Scientist: The target is a putative gamma-glutamylcyclotransferase from Archaea, possibly a single domain of it: MKTLIFNNLIEKSKLNSKNSSNNNKRHDQKLNNLFVYGTLQHGKSRNYILKDLSYEKTILPDYKKVEPQTLGFPFIIQEEGSIVEGEVYFKVPDSLLERIDAIENEGVLYHRLLVKVKTIKEKEVEAFVYYPSEDLIKSYLEVSE

The starting design is a 70-residue minibinder: MSFLERILEEVREQEGDRRPYRVVIERAREKGGYLQAKVRVYFDEDEYDEYVVLLDKDGNLKLFKRPLLH

A model of the two together, with the target as the first chain:
Amino acid sequence: MKTLIFNNLIEKSKLNSKNSSNNNKRHDQKLNNLFVYGTLQHGKSRNYILKDLSYEKTILPDYKKVEPQTLGFPFIIQEEGSIVEGEVYFKVPDSLLERIDAIENEGVLYHRLLVKVKTIKEKEVEAFVYYPSEDLIKSYLEVSE
Amino acid sequence: MSFLERILEEVREQEGDRRPYRVVIERAREKGGYLQAKVRVYFDEDEYDEYVVLLDKDGNLKLFKRPLLH
Repeated sequence: MKTLIFNNLIEKSKLNSKNSSNNNKRHDQKLNNLFVYGTLQHGKSRNYILKDLSYEKTILPDYKKVEPQTLGFPFIIQEEGSIVEGEVYFKVPDSLLERIDAIENEGVLYHRLLVKVKTIKEKEVEAFVYYPSEDLIKSYLEVSE
Repeated sequence: MSFLERILEEVREQEGDRRPYRVVIERAREKGGYLQAKVRVYFDEDEYDEYVVLLDKDGNLKLFKRPLLH
């Protein structure tokens, strides 16, 4: 009982800007933006997960997208001056993010981080992105040609 | 313990009640003591999942189910 309550408080403090109540059931109170650059994009094989959400084409500056042939999936690494083209999806419910976290093995292979993306009108939007773990980045850097 | 045996052990620890019995290396790249591989792990004749295996030069092995999203 204490452990459950304590963990919930820790998660809320990590997120910072949420209302005092748990609002995953109320779509209009905690609305997350998600930047995607792979199969979650419009017209791609996994987009159905985001099908009812509005989105815009965007760029993520100072990151580079790579896709090592050995692994056969893309990920991004931080690189000044580079860009990643993708899409920001708006009003992503917390419950949907938790489901995507589970599928992406968040906390092990990827981490969900906040970044700033730019729309075609040059407006900055804060959004989550799935960024590779240090283990994945180091492996890529050491094994690459 | 062999590299394939290490993968089976790690999958068993991650998958709980499913018992892996065979690993097939689909692709691998090795450089400077580091290994990066995509493998198939079988639980039955036609039941398998794909995994990413990362081995560093100190011998630490990390294993992840292949991601489907992002």

Where does it sit?

Colleague: All structures and outcomes here are computed, not measured. The binder lays its strands against the target's T70–F73 loop, the target's V108 and L109, and a mostly helical target stretch from D135 to E145. The binder's tail, R66 to H70, reaches a site lined by target Y37, G38, T39, R46, E104 and Y110. Each round edits the running best, initially this starting design.

Scientist: What does K38→R/L68→F do?

Colleague: Predicted affinity decreases. Binder K38, on the second strand, only grazes target T70 and L71, while L68 in the tail hydrogen-bonds through its backbone to target T39. Both replacements are bulkier, but the variant cannot be placed reliably, so the contacts don't reveal the cause.

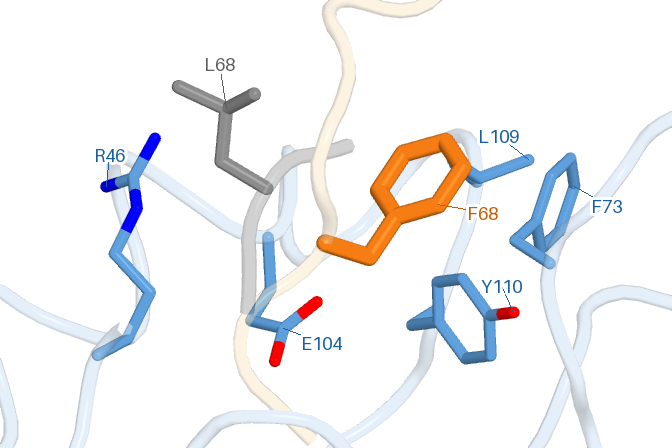
L68→F near target R46, F73 and Y110, with the old side chain gray, the new one orange and target residues blue. Only one of the repeated predictions is pictured each time, with dashes for its possible hydrogen bonds; the discussion ignores those that don't recur across predictions.

Scientist: And R27→L/K31→N, on the first strand?

Colleague: Computed binding goes down. Binder R27 hydrogen-bonds to the backbone of target Q69 and T70, and binder K31 to that of target S144. Leucine's side chain cannot donate such bonds, and asparagine has less reach than lysine. Either might matter, though there is no dependable pose to check.

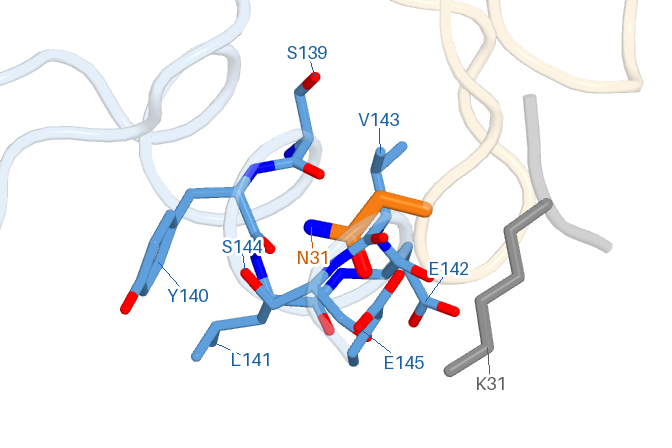
K31→N beside target V143, S144 and E145.

Scientist: How does R29→N/K62→Y fare?

Colleague: The predicted effect is negative. Binder R29 bonds to the backbone of target V143 and forms a salt bridge with target E145, while K62, on the binder's fourth strand, rests against target D135. The new arrangement is uncertain, but removing positive charges beside acidic residues is a plausible cost.

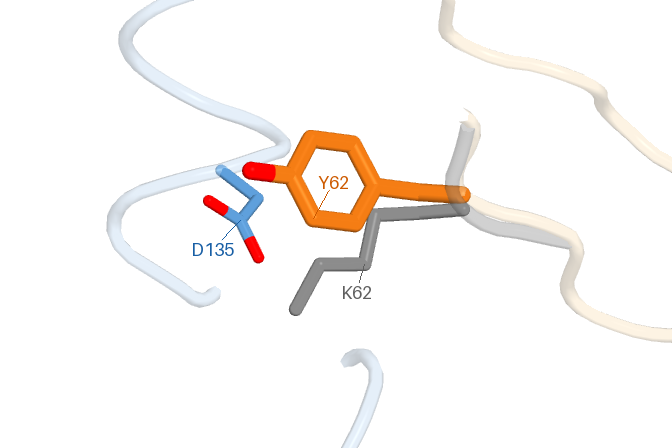
K62→Y beside target D135.

Scientist: What about K31→H/Y34→R/F64→I?

Colleague: Predicted binding is weaker. Binder K31 lies against target V143, binder Y34 against target K138 and E142, and binder F64 over target V108 and L109. Isoleucine may cover that hydrophobic pair less well than a broad ring, but with three edits and no trustworthy pose, none can be singled out.

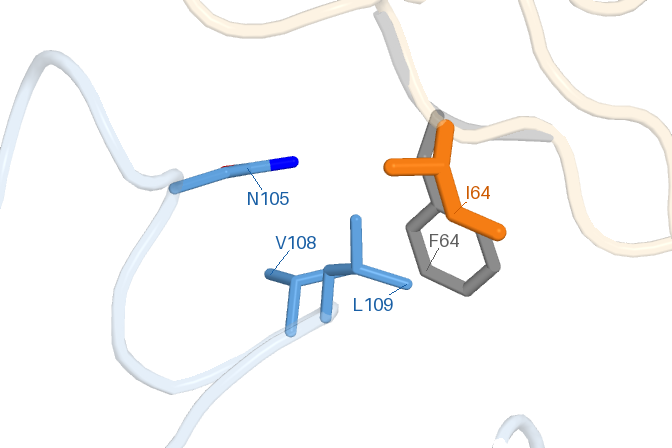
F64→I with target N105, V108 and L109.

Scientist: Suppose the edits are R29→K/Y34→N/F64→Y.

Colleague: Predicted binding is essentially unchanged, so the starting design stays. Binder K29 still touches target V143 but lacks arginine's hydrogen bond and salt bridge. Binder N34 keeps target E142 and lets go of K138. Binder Y64 preserves the ring's packing and adds a hydrogen bond to target D135. These gains and losses may cancel, or each may matter little.

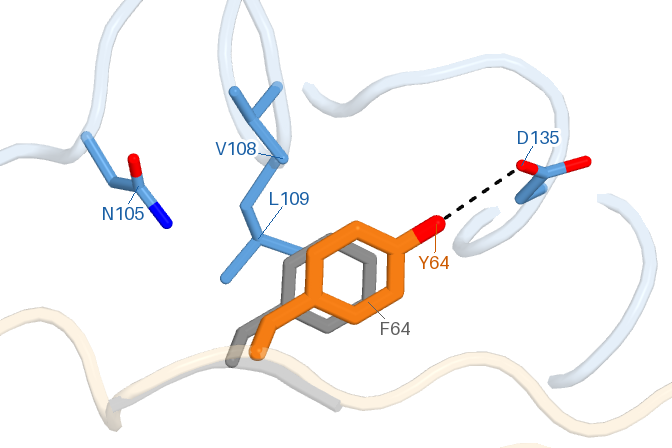
F64→Y with target V108, L109 and D135.

Scientist: What happens with A28→L/L69→K?

Colleague: Predicted binding is reduced. Binder A28 hardly reaches target T70, whereas binder L69 nestles among target residues including L40, I49, I100 and I103. Burying lysine's charge in such hydrophobic surroundings could be costly, although the variant's position is unresolved and the larger residue at 28 may contribute.

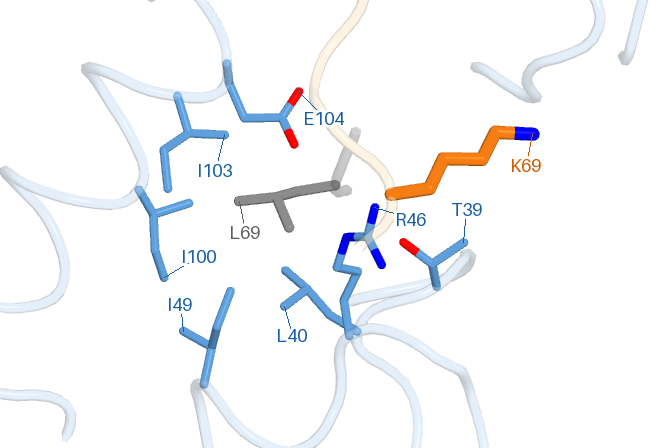
L69→K among target L40, I49, I100 and I103.

Scientist: And Q36→E/F64→Y?

Colleague: Predicted affinity decreases, and no convincing pose emerges. Binder Q36, on the second strand, sits against target T70, L71 and V143 and hydrogen-bonds to target S139. Glutamate would bring a charge into that partly nonpolar spot. Since F64→Y also appears in the neutral round, suspicion falls on Q36→E, without proof.

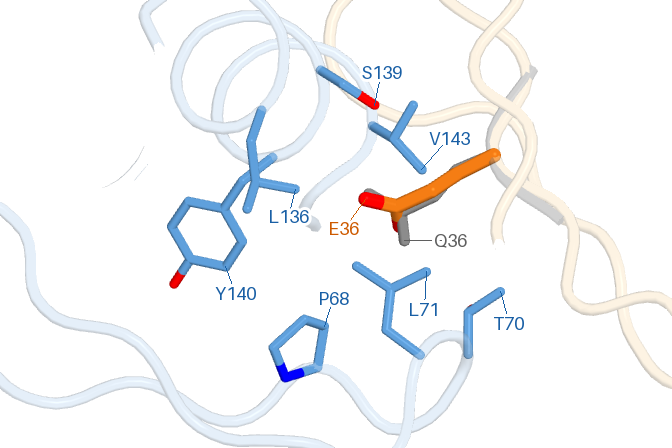
Q36→E among target T70, L71, S139 and V143.

Scientist: How about R27→L/A37→S/F64→I?

Colleague: The predicted effect is negative. Binder A37 only brushes target T70 and L71. The other edits again remove the arginine that bonds to that loop's backbone and the ring covering target V108 and L109. Their recurrence is suggestive, but neither is tested alone, and the new contacts are unknown.

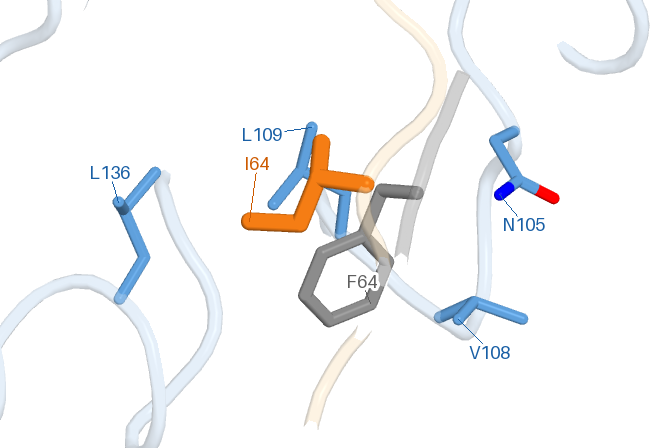
F64→I near target V108, L109 and L136.

Scientist: What comes of R29→V/F64→I/H70→L?

Colleague: Computed binding goes down, with no reliable placement. Binder H70 ends the tail, pairing its backbone with that of target Y37 and G38 and nestling against target P74 and E104. Leucine could keep the backbone bonds in principle, yet fit differently. The binder also gives up R29's salt bridge and F64's ring, so the cause is ambiguous.

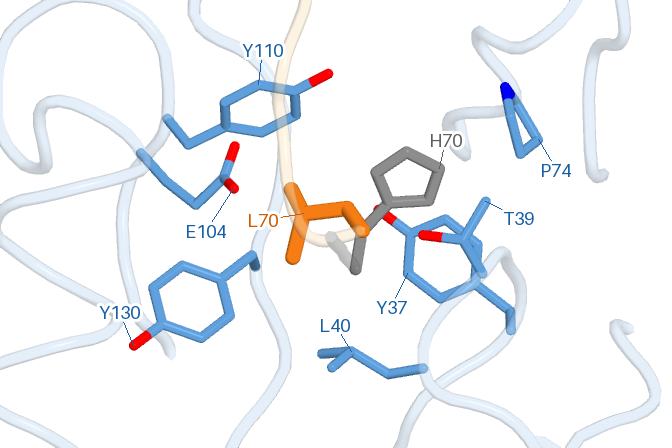
H70→L among target Y37, P74, E104 and Y110.

Scientist: What does L68→E/L69→G/H70→P do to the tail?

Colleague: Predicted affinity increases, and this becomes the running best. Where binder L68 offers a backbone bond to target T39, E68 forms a salt bridge with target R46. Binder G69 gives up leucine's hydrophobic packing, and its backbone now bonds to target T39. Binder P70 keeps the backbone pairing with target Y37 and G38 and settles against target Y37, Y110 and Y130.

Glycine's flexibility may let the tail rearrange while proline's ring fits among the tyrosines, though the credit belongs to the set. Evidently binder L69 is dispensable in this context, so lost leucine packing alone may not explain the L69→K round.

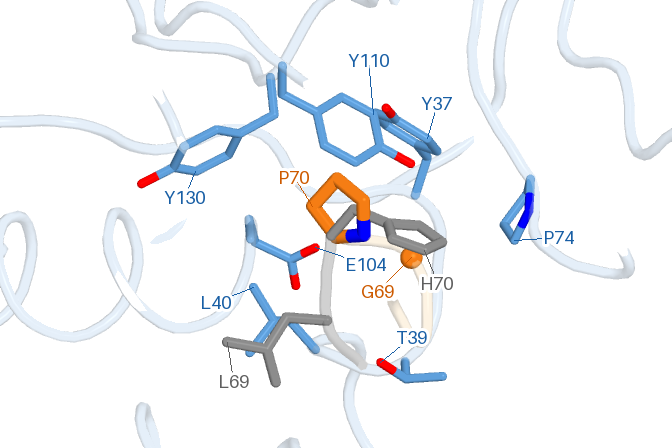
H70→P and L69→G with target Y37, T39, Y110 and Y130.

Scientist: From that design, what about R29→K/K38→E/L54→Y?

Colleague: Predicted binding is much weaker. Binder L54, on the third strand, fits against target D135, L136 and S139, where tyrosine may be too large. Binder R29 contacts target V143, and binder K38, whose charge is reversed, skims target T70 and L71. Without a credible pose, crowding is only one candidate.

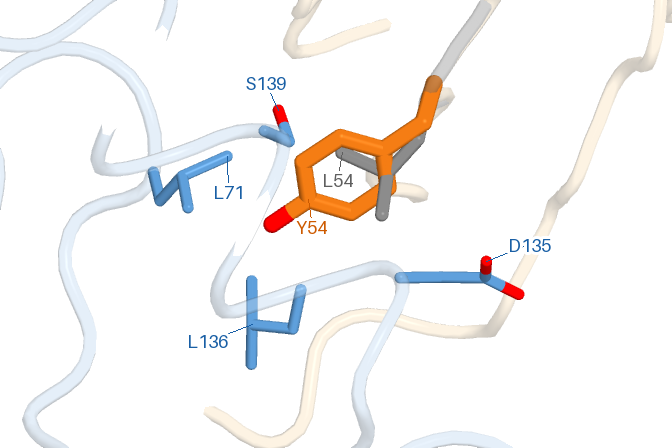
L54→Y against target D135, L136 and S139.

Scientist: And Q36→V/K38→D/P67→L?

Colleague: Computed binding goes down sharply. Valine cannot reproduce the side-chain hydrogen bond from binder Q36 to target S139. Binder P67 lies against target F73 and L109, and leucine would relax its constraint on the tail. Binder position 38 again turns acidic. Any of these could contribute, and the modelled complex is too uncertain to separate them.

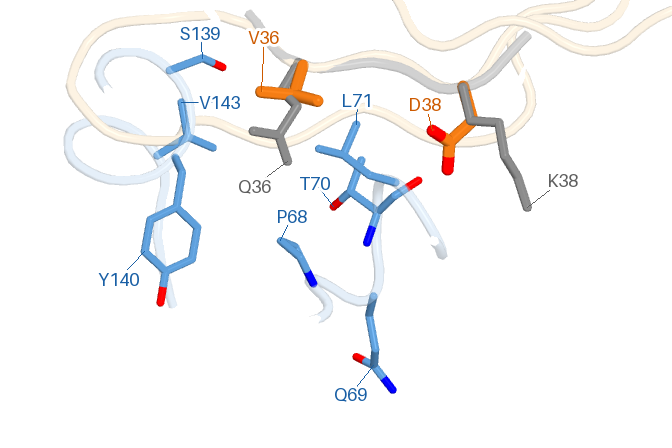
Q36→V and K38→D near target T70, L71, S139 and V143.

Scientist: What is the result of Y34→H/Q36→W/P70→I?

Colleague: The predicted effect is strongly negative, leaving no clear pose. Binder Y34 touches only target E142 in the running best. Tryptophan at binder position 36 might crowd the space between target L71 and V143, and isoleucine at 70 might suit the target's tyrosines less well than compact proline.

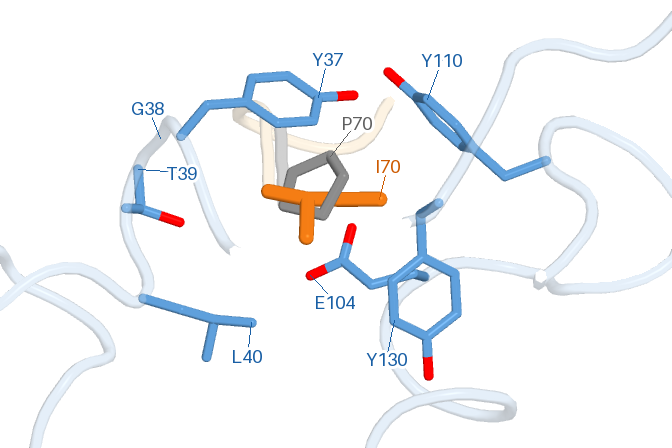
P70→I among target Y37, Y110 and Y130.

Scientist: How does Q36→R/P67→V/G69→Q turn out?

Colleague: Predicted binding is greatly reduced. Arginine would put length and charge beside target L71, while the tail loses both a rigid proline next to target F73 and a flexible glycine next to target T39. The new geometry is undetermined, but a poorer fit in either region is plausible.

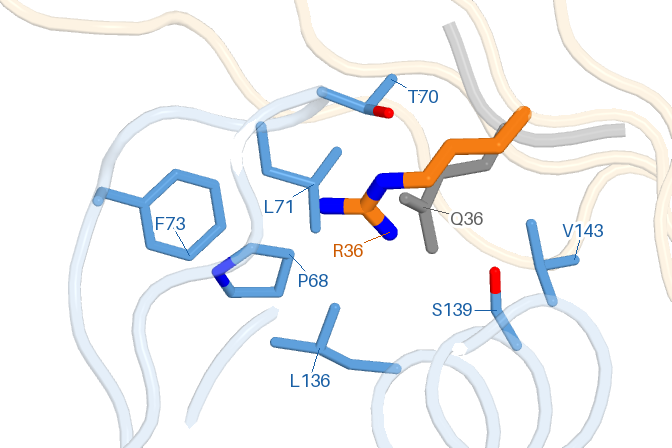
Q36→R near target L71, F73, S139 and V143.

Scientist: What about Y34→N/R66→K?

Colleague: Computed binding goes up, and both edits are carried forward. Binder N34 keeps the contact with target E142 using a smaller side chain. Binder K66 trades arginine's hydrogen bond to the backbone of target G72 for packing against target F73. Nearby, binder P67 gains contact with target E104, and binder E68 with target I103 and E104, while binder L54 loses target L136. The tail may be seating more snugly, though neither edit is isolated.

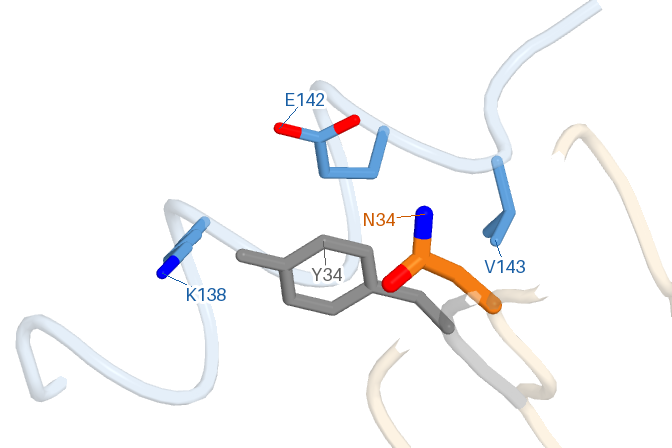
Y34→N beside target K138, E142 and V143.

Scientist: And R29→K/K38→H?

Colleague: Predicted binding is stronger, making this the running best. Binder K29 lies against target T70 and V143, replacing arginine's bond to the V143 backbone, while binder H38 scarcely meets target T70. Binder R27, K31 and Q36 gain hydrogen bonds to the backbone of target T70, E145 and S139 respectively, and binder V52 loses target L71. That suggests the sheet shifts a little. R29→K has now accompanied neutral, negative and positive predictions, so its context seems to matter.

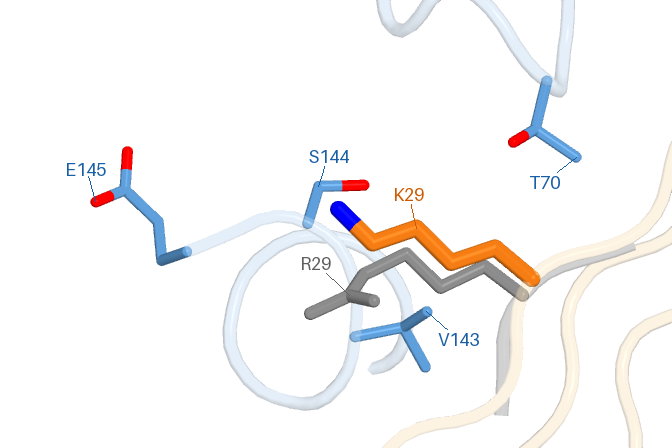
R29→K with target T70, V143 and E145.

Scientist: What does D44→G/E47→D/L63→V do?

Colleague: Predicted affinity decreases steeply, and the binder has no well-defined placement. None of the original residues steadily touches the target, so contacts don't explain it. All lie in binder strands, and glycine and aspartate generally favor strands poorly, so the sheet that presents the interface may be disturbed.

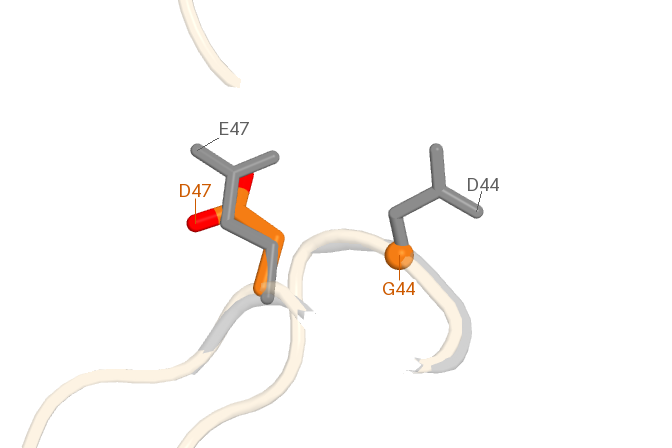
D44→G and E47→D, with no target residue close enough to draw.

Scientist: And L4→E/R19→N/E26→L?

Colleague: Predicted binding is improved, and the edits are kept. They sit in the binder's helix, a loop and the first strand respectively, with no steady target contact before or after. Binder R27 even loses its hydrogen bonds to target Q69 and T70. The contacts offer no explanation, and an effect on the binder's own fold is only a guess.

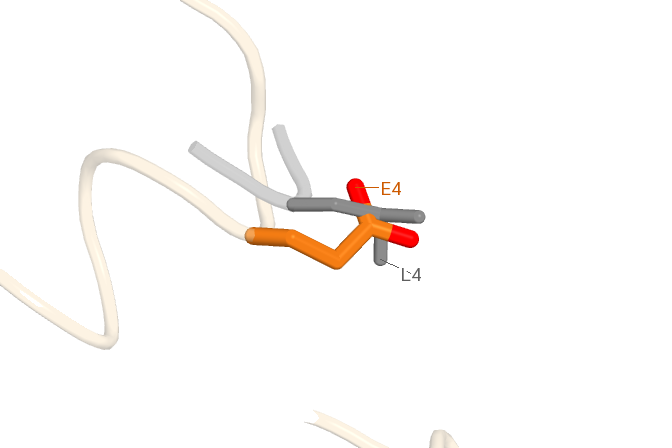
L4→E, with no target residue near enough to show.

Scientist: Which design is best overall?

Colleague: That last one, with a confidently modelled interface and far stronger predicted binding than the start. It carries L4→E/R19→N/E26→L/R29→K/Y34→N/K38→H/R66→K/L68→E/L69→G/H70→P.

Its sequence is: MSFEERILEEVREQEGDRNPYRVVILRAKEKGGNLQAHVRVYFDEDEYDEYVVLLDKDGNLKLFKKPEGP

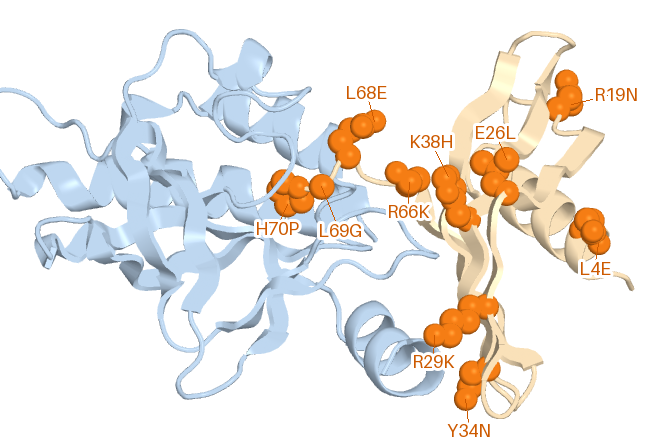
The final complex, with the target pale blue, the binder pale orange and side chains that differ from the start as orange spheres.

Scientist: So what does this target want from a binder?

Colleague: The predictions favor a closely fitted tail: lysine at 66 and proline at 67 against target F73, glutamate at 68 pairing with target R46, glycine at 69 bonding to target T39, and proline at 70 among target Y37, Y110 and Y130.

On the binder's sheet, they favor neutral, polar Q36 by target S139, hydrophobic V52 and L54 against the target's loop and helix, and an aromatic ring at 64 over target V108 and L109. Binder lysines at 29 and 31 meet target V143, and another at 62 pairs with target D135. Binder R27 rests on target T70, and asparagine suffices at binder position 34.

They disfavor combinations that replace binder Q36 or P67, or that put leucine at 27, an acid at 38, tyrosine at 54, isoleucine at 64 or lysine at 69. Strand edits away from the interface also call for care. Because every round changes several residues, these preferences are firmer for the combinations than for any single edit.